The starting minibinder lay against its target, oxidized purine nucleoside triphosphate hydrolase, with two helices and an N-terminal loop.

Target sequence: MIEATLCYIISEDKVLLQKKRKGLFGEGKWNAPGGKLENGETAEQCAIREVYEETGLMVKHLQFVGNLYFFVEQYLDQVVYVFKANEFEGSVTQGDEGELKWFELKSIPYEEMWEDDRYWLPLLLKGKKFVGKFYFSKGYAKLLQKELYTE

Starting binder sequence: RGIEESEEEVIARAQRLVKRAMKHYEKALRTMKISDVKFAIKAVQISLGSAQRLKKVAKNPAIKAQYAKNEKMLKAALKLLQKILAELENQ

Here is the predicted structure of the unmutated complex.
Amino acid sequence: MIEATLCYIISEDKVLLQKKRKGLFGEGKWNAPGGKLENGETAEQCAIREVYEETGLMVKHLQFVGNLYFFVEQYLDQVVYVFKANEFEGSVTQGDEGELKWFELKSIPYEEMWEDDRYWLPLLLKGKKFVGKFYFSKGYAKLLQKELYTE
Amino acid sequence: RGIEESEEEVIARAQRLVKRAMKHYEKALRTMKISDVKFAIKAVQISLGSAQRLKKVAKNPAIKAQYAKNEKMLKAALKLLQKILAELENQ
């Protein structure tokens, strides 16, 4: 069971997303910066580190917005802590871990994202907190069932 | 979404993080601007925290030794940056 973070950086009605490099898990999909917690790391520390690692940005005043529970073949595979940030320092460093792009909030590329994102990301954008449970087939190939709760 | 990484993949990523932190450190020393020093402190702190956590759980002795080297270097850089910041803010 993996613990991981996602951090949505929002500035001037745009969100920063990263497209996974070819040959890797999730290839071709856009996602927020994030990754696995290191042993002894808090979720907030992880989110800040992963954003800096993937984008070069230092996010400030992270807002925790929800949890995602991902089940694969009926087993809990990952717990994801989801954050939002609208303040940051530094400049985006393009190309190190994958393509980075600012998307207008009206034009988020849901068809090029994991199938679950379309259900919970709109809640984040509306400023609502959530808990989501998403049940996938093997390899995250197909979303089979979902449960979504707004706090 | 997270994935499993080998110990070799983890240190390669950690080394890139250290290199980036040291670039900010060098810029701060060159410019002596409060903003650059503050940014470098944050970058060094992120890399130092990661080196300490990864050293604690590393299984390969050579990899563990590399994290220890990173830790020592980053602690020294942080100490100098903090001293510089204090002096700049007292001017």

The binder's helices gathered around the target helix carrying Arg49, Tyr52 and Glu53, and helix 2 ran on to an acidic target loop at Glu38 and Glu41. At a separate site, binder Arg1 sat among the target's Phe25, Phe70, Trp114 and Tyr140, forming a salt bridge to its Asp116. The structures and binding effects described here are all computed and would need confirming by experiment. Each variant was built on, and compared with, the best design so far, called the parent.

## Position 17

Changing leucine 17 to valine in the binder was expected to lower affinity. From helix 1, the leucine had rested against target Arg49, Tyr52 and Glu53. Valine, probably too short to reach, held none of these contacts, and the leucine stayed.

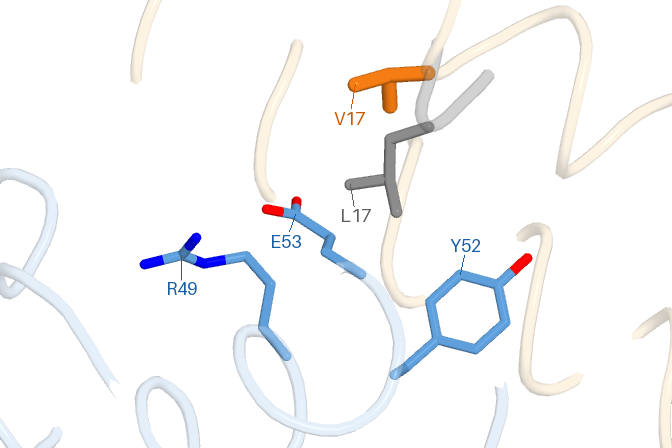
Leucine 17 (old side chain, gray) to valine (new, orange), with target Arg49, Tyr52 and Glu53 in blue. Here and below, any dashes link polar atoms that lie close in one sampled model; the description keeps to bonds found in a majority of the models.

## Position 42

With lysine 42 changed to tyrosine, predicted affinity sank below the parent's. This helix 2 lysine had leaned on target Met58 and paired with target Glu89. Tyrosine kept the first contact and added target Ile48, which apparently did not repay the lost salt bridge.

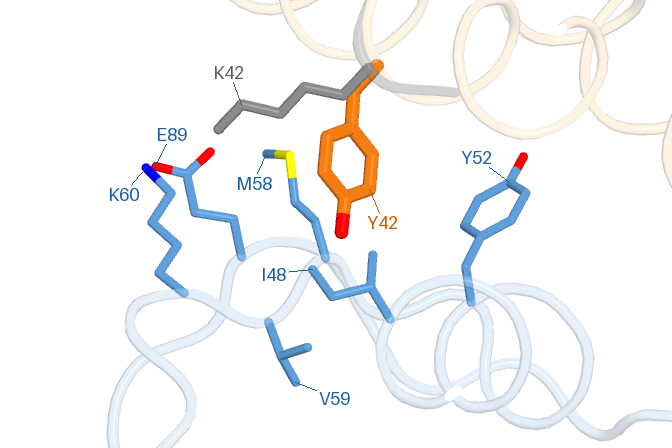
Lysine 42 to tyrosine, near target Ile48, Met58, Lys60 and Glu89.

## Positions 50 and 53

For serine 50 to asparagine with arginine 53 to threonine, the computed verdict was a large loss. Helix 2 gave up the serine's hydrogen bond to target Glu38 and the arginine's salt bridges to target Glu38 and Glu41, and the binder shifted. It had probably lost its anchor on the acidic loop.

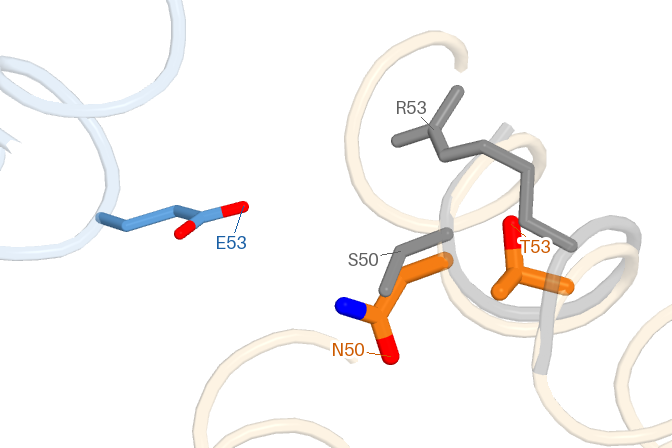
Serine 50 to asparagine and arginine 53 to threonine near target Glu53, with the old binder superposed on the new pose.

## Positions 16 and 54

The variant combining arginine 16 to glutamate and leucine 54 to proline was predicted to bind far more weakly than the parent. The arginine had grazed target Glu97 and the leucine had lain against target Glu38; neither successor made steady contact. Charge repulsion and a proline disrupting helix 2 were both plausible causes.

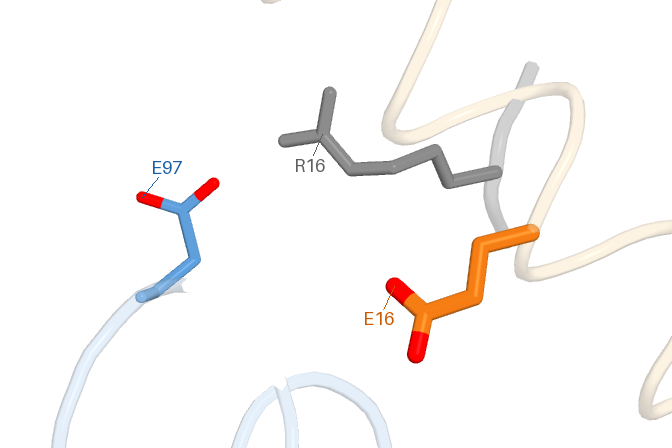
Arginine 16 to glutamate, beside target Glu97.

## Position 53

Changing arginine 53 to glutamine was expected to lower affinity sharply. Salt bridges to target Glu38 and Glu41 gave way to a faint touch on Glu38. Since glutamine is polar but neutral, this single replacement suggested that the acidic loop needed arginine's charge and reach.

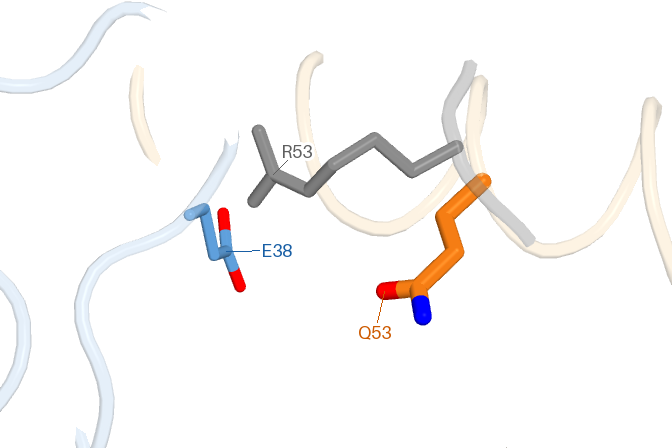
Arginine 53 to glutamine near target Glu38, with the old binder superposed on the new pose.

## Positions 4 and 21

With glutamate 4 changed to methionine and alanine 21 to isoleucine, predicted affinity stayed about level with the parent's. The binder's loop lost its salt bridge to target Lys36, while position 21 still only brushed target Tyr52. New contacts elsewhere, including binder Arg16 with target Asp96, may have compensated. Neither replacement was kept.

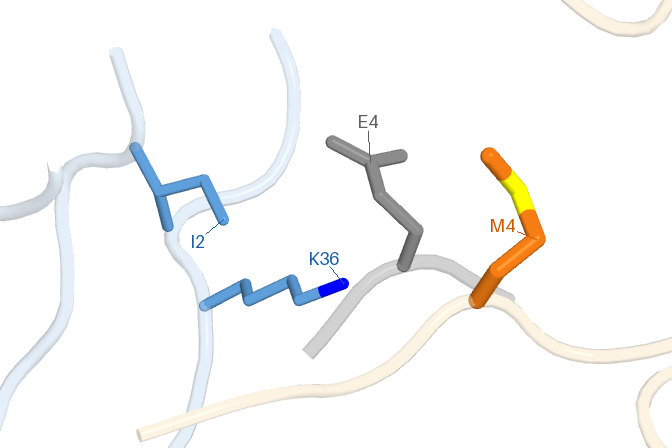
Glutamate 4 to methionine, with target Ile2 and Lys36.

## Positions 13 and 54

Arginine 13 to leucine, together with leucine 54 to tryptophan, came out as a large computed loss. On helix 1, the arginine's salt bridge to target Glu53 vanished with nothing in its place. The tryptophan hydrogen-bonded to target Glu38, where leucine had packed. Either the missing charge or the added bulk could have been responsible.

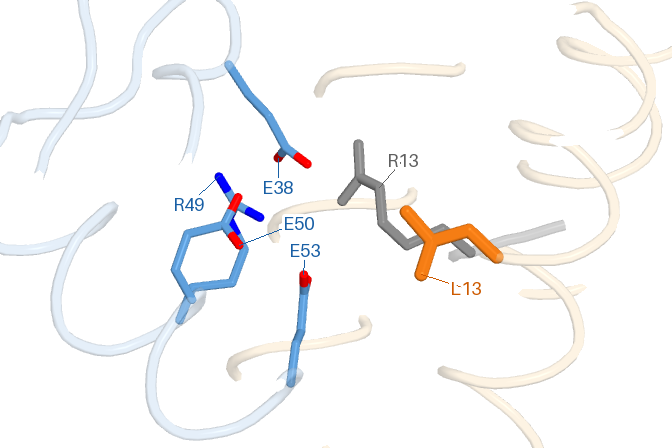
Arginine 13 to leucine, with target Glu38, Arg49, Glu50 and Glu53.

## Position 50

The serine 50 to tyrosine variant was predicted to show much weaker binding than the parent. Serine had hydrogen-bonded to target Glu38, but the variant could not be placed reliably on the target. The ring may simply have been too large for the space.

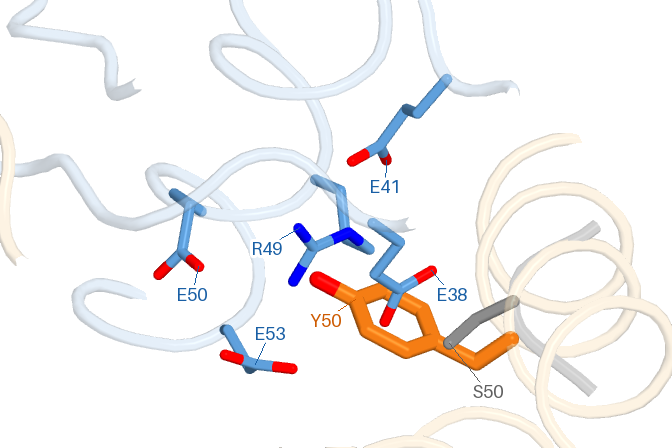
Serine 50 to tyrosine, overlaid on the parent's pose, with target Glu38, Glu41, Arg49 and Glu53.

## Positions 3 and 6

Changing isoleucine 3 to valine and serine 6 to threonine was expected to raise affinity. In the binder's loop, valine lay against target Phe25 as isoleucine had, and position 6 had no lasting target contact before or after. The contacts did not explain the gain. Both replacements passed into the new parent.

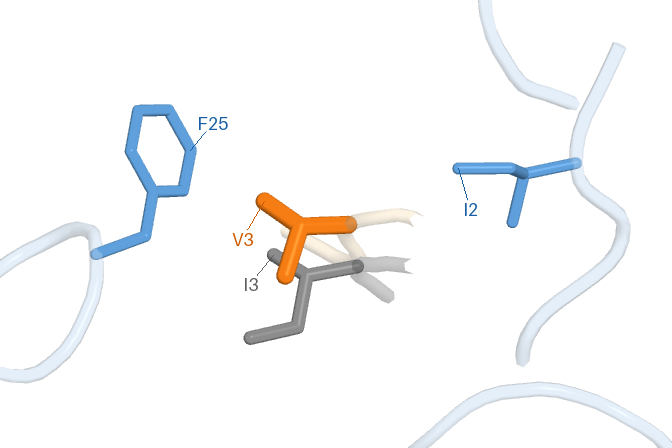
Isoleucine 3 to valine, with target Ile2 and Phe25.

## Position 11

With isoleucine 11 changed to leucine, predicted affinity rose above the parent's. Neither residue engaged the target, although nearby binder Arg13 gained a salt bridge to target Glu50. Leucine generally suits a helix better than isoleucine, so the effect may have come indirectly through helix 1. It was carried forward.

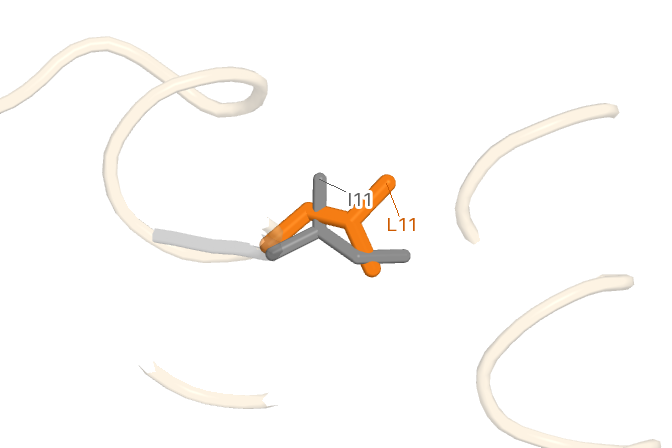
Isoleucine 11 to leucine, with no target residue close enough to draw.

## Position 46

For isoleucine 46 to aspartate, the computed verdict was a heavy loss. The isoleucine had packed from helix 2 against target Arg49, Tyr52 and Met58. Aspartate kept only Tyr52 of these and brought its negative charge up to target Glu53, probably adding repulsion to the loss of hydrophobic surface.

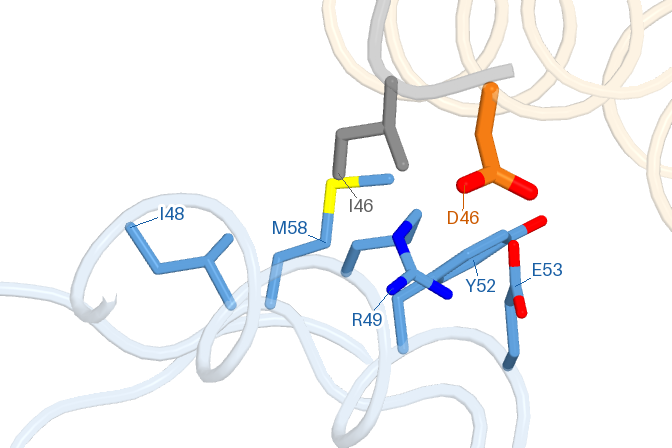
Isoleucine 46 to aspartate, among target Arg49, Tyr52, Glu53 and Met58.

## Position 20

The arginine 20 to asparagine variant was predicted to bind far less well than the parent. Reaching from helix 1, the arginine had hydrogen-bonded to target Thr93 and to the target backbone at Tyr52, Glu53 and Gln94. Asparagine merely grazed Tyr52, presumably being too short to span that network.

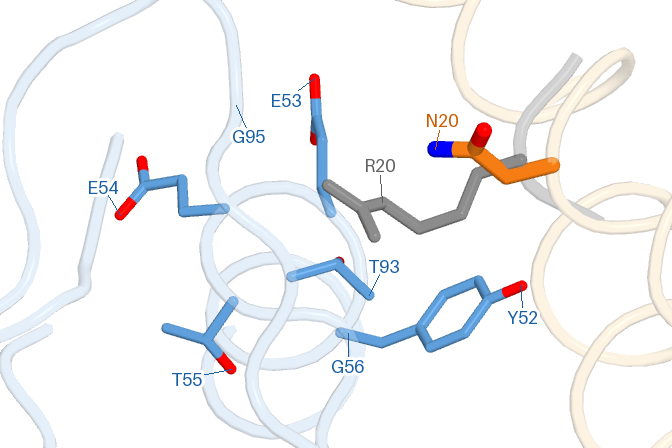
Arginine 20 to asparagine, with target Tyr52, Glu53, Gly56 and Thr93.

## Positions 17 and 21

Changing leucine 17 to glutamine and alanine 21 to glycine was expected to reduce affinity greatly. Of the leucine's three partners, glutamine retained only target Glu53, and position 21 lost a backbone hydrogen bond to target Tyr52. Both replacements loosened contact with that tyrosine, and glycine may also have destabilized helix 1.

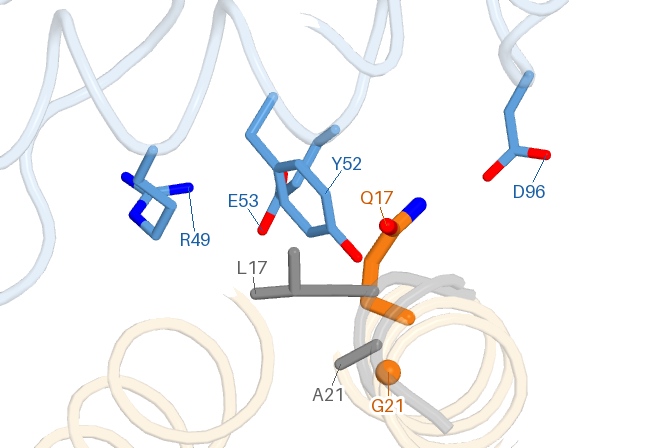
Leucine 17 to glutamine and alanine 21 to glycine, with target Arg49, Tyr52, Glu53 and Asp96.

## Positions 1 and 50

With arginine 1 changed to phenylalanine and serine 50 to asparagine, predicted affinity fell far below the parent's. Phenylalanine held neither the target's aromatic cluster nor its Asp116, and binder residues 2 to 4 lost contacts too. That site seemed to suit a cation, which can pair with both rings and a carboxylate. However, the serine's hydrogen bond to target Glu38 also went, so the blame could not be apportioned.

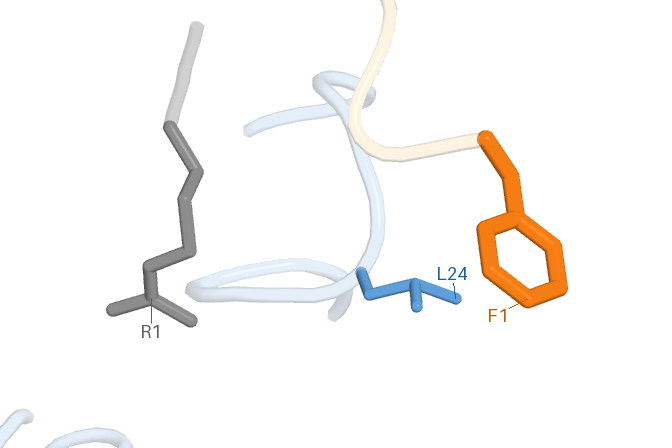
Arginine 1 to phenylalanine near target Leu24, with the old binder superposed on the new pose.

## Positions 17 and 39

Leucine 17 to glycine with phenylalanine 39 to histidine returned a large computed loss. Glycine traded the leucine's packing for a backbone hydrogen bond to target Tyr52. On helix 2, phenylalanine had covered target Tyr52, Met58, Glu89 and Gly90, whereas histidine reached only Met58. Thinner packing around the tyrosine from both helices was the likely cause.

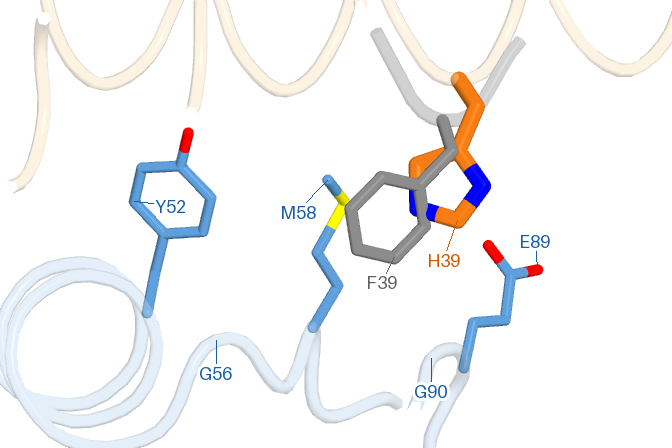
Phenylalanine 39 to histidine, with target Tyr52, Met58, Glu89 and Gly90.

## Position 2

The glycine 2 to phenylalanine variant was predicted to bind more strongly than the parent. The backbone hydrogen bond to target Gln78 survived, and the ring settled against target Ala4, Gly34, Gly35 and Lys36, apparently filling space that glycine had left empty. Target Lys36 also gained a backbone hydrogen bond with binder Val3 and switched its salt bridge from binder Glu4 to Glu5. The replacement was kept.

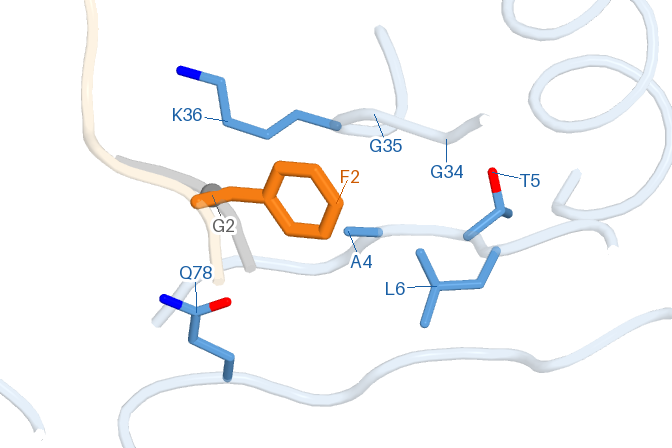
Glycine 2 to phenylalanine, with target Ala4, Gly34, Gly35, Lys36 and Gln78.

## The resulting design

The best design combined glycine 2 to phenylalanine, isoleucine 3 to valine, serine 6 to threonine and isoleucine 11 to leucine. It was predicted to bind far better than the start, with a confidently modelled interface.

Final binder sequence: RFVEETEEEVLARAQRLVKRAMKHYEKALRTMKISDVKFAIKAVQISLGSAQRLKKVAKNPAIKAQYAKNEKMLKAALKLLQKILAELENQ

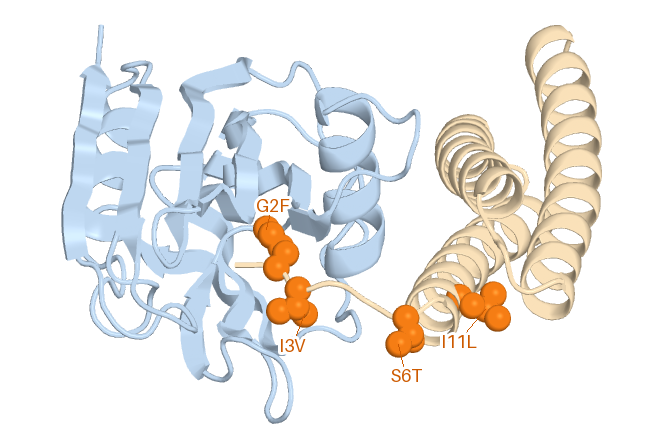
The final complex, with the target pale blue, the binder pale orange and side chains that differ from the start as orange spheres.

## What the target wants

The predictions favored substantial hydrophobic side chains around target Tyr52, supplied by binder Leu17, Ile46 and probably Phe39. Around these they favored long, basic binder residues: Arg20 for the target backbone, Lys42 for target Glu89, and Arg53 for target Glu38 and Glu41. A small hydrogen-bonding serine suited binder position 50. Binder Arg1 and Arg13 also looked worth keeping, though each was replaced only alongside another residue.

Shortening these side chains, removing their positive charge, crowding binder position 50 or placing an acid beside target Glu53 all fared poorly, as did variants putting proline or glycine into the helices. The predicted gains came near the binder's N-terminus, from an aromatic ring at position 2 and conservative replacements that left the helices' contact residues in place.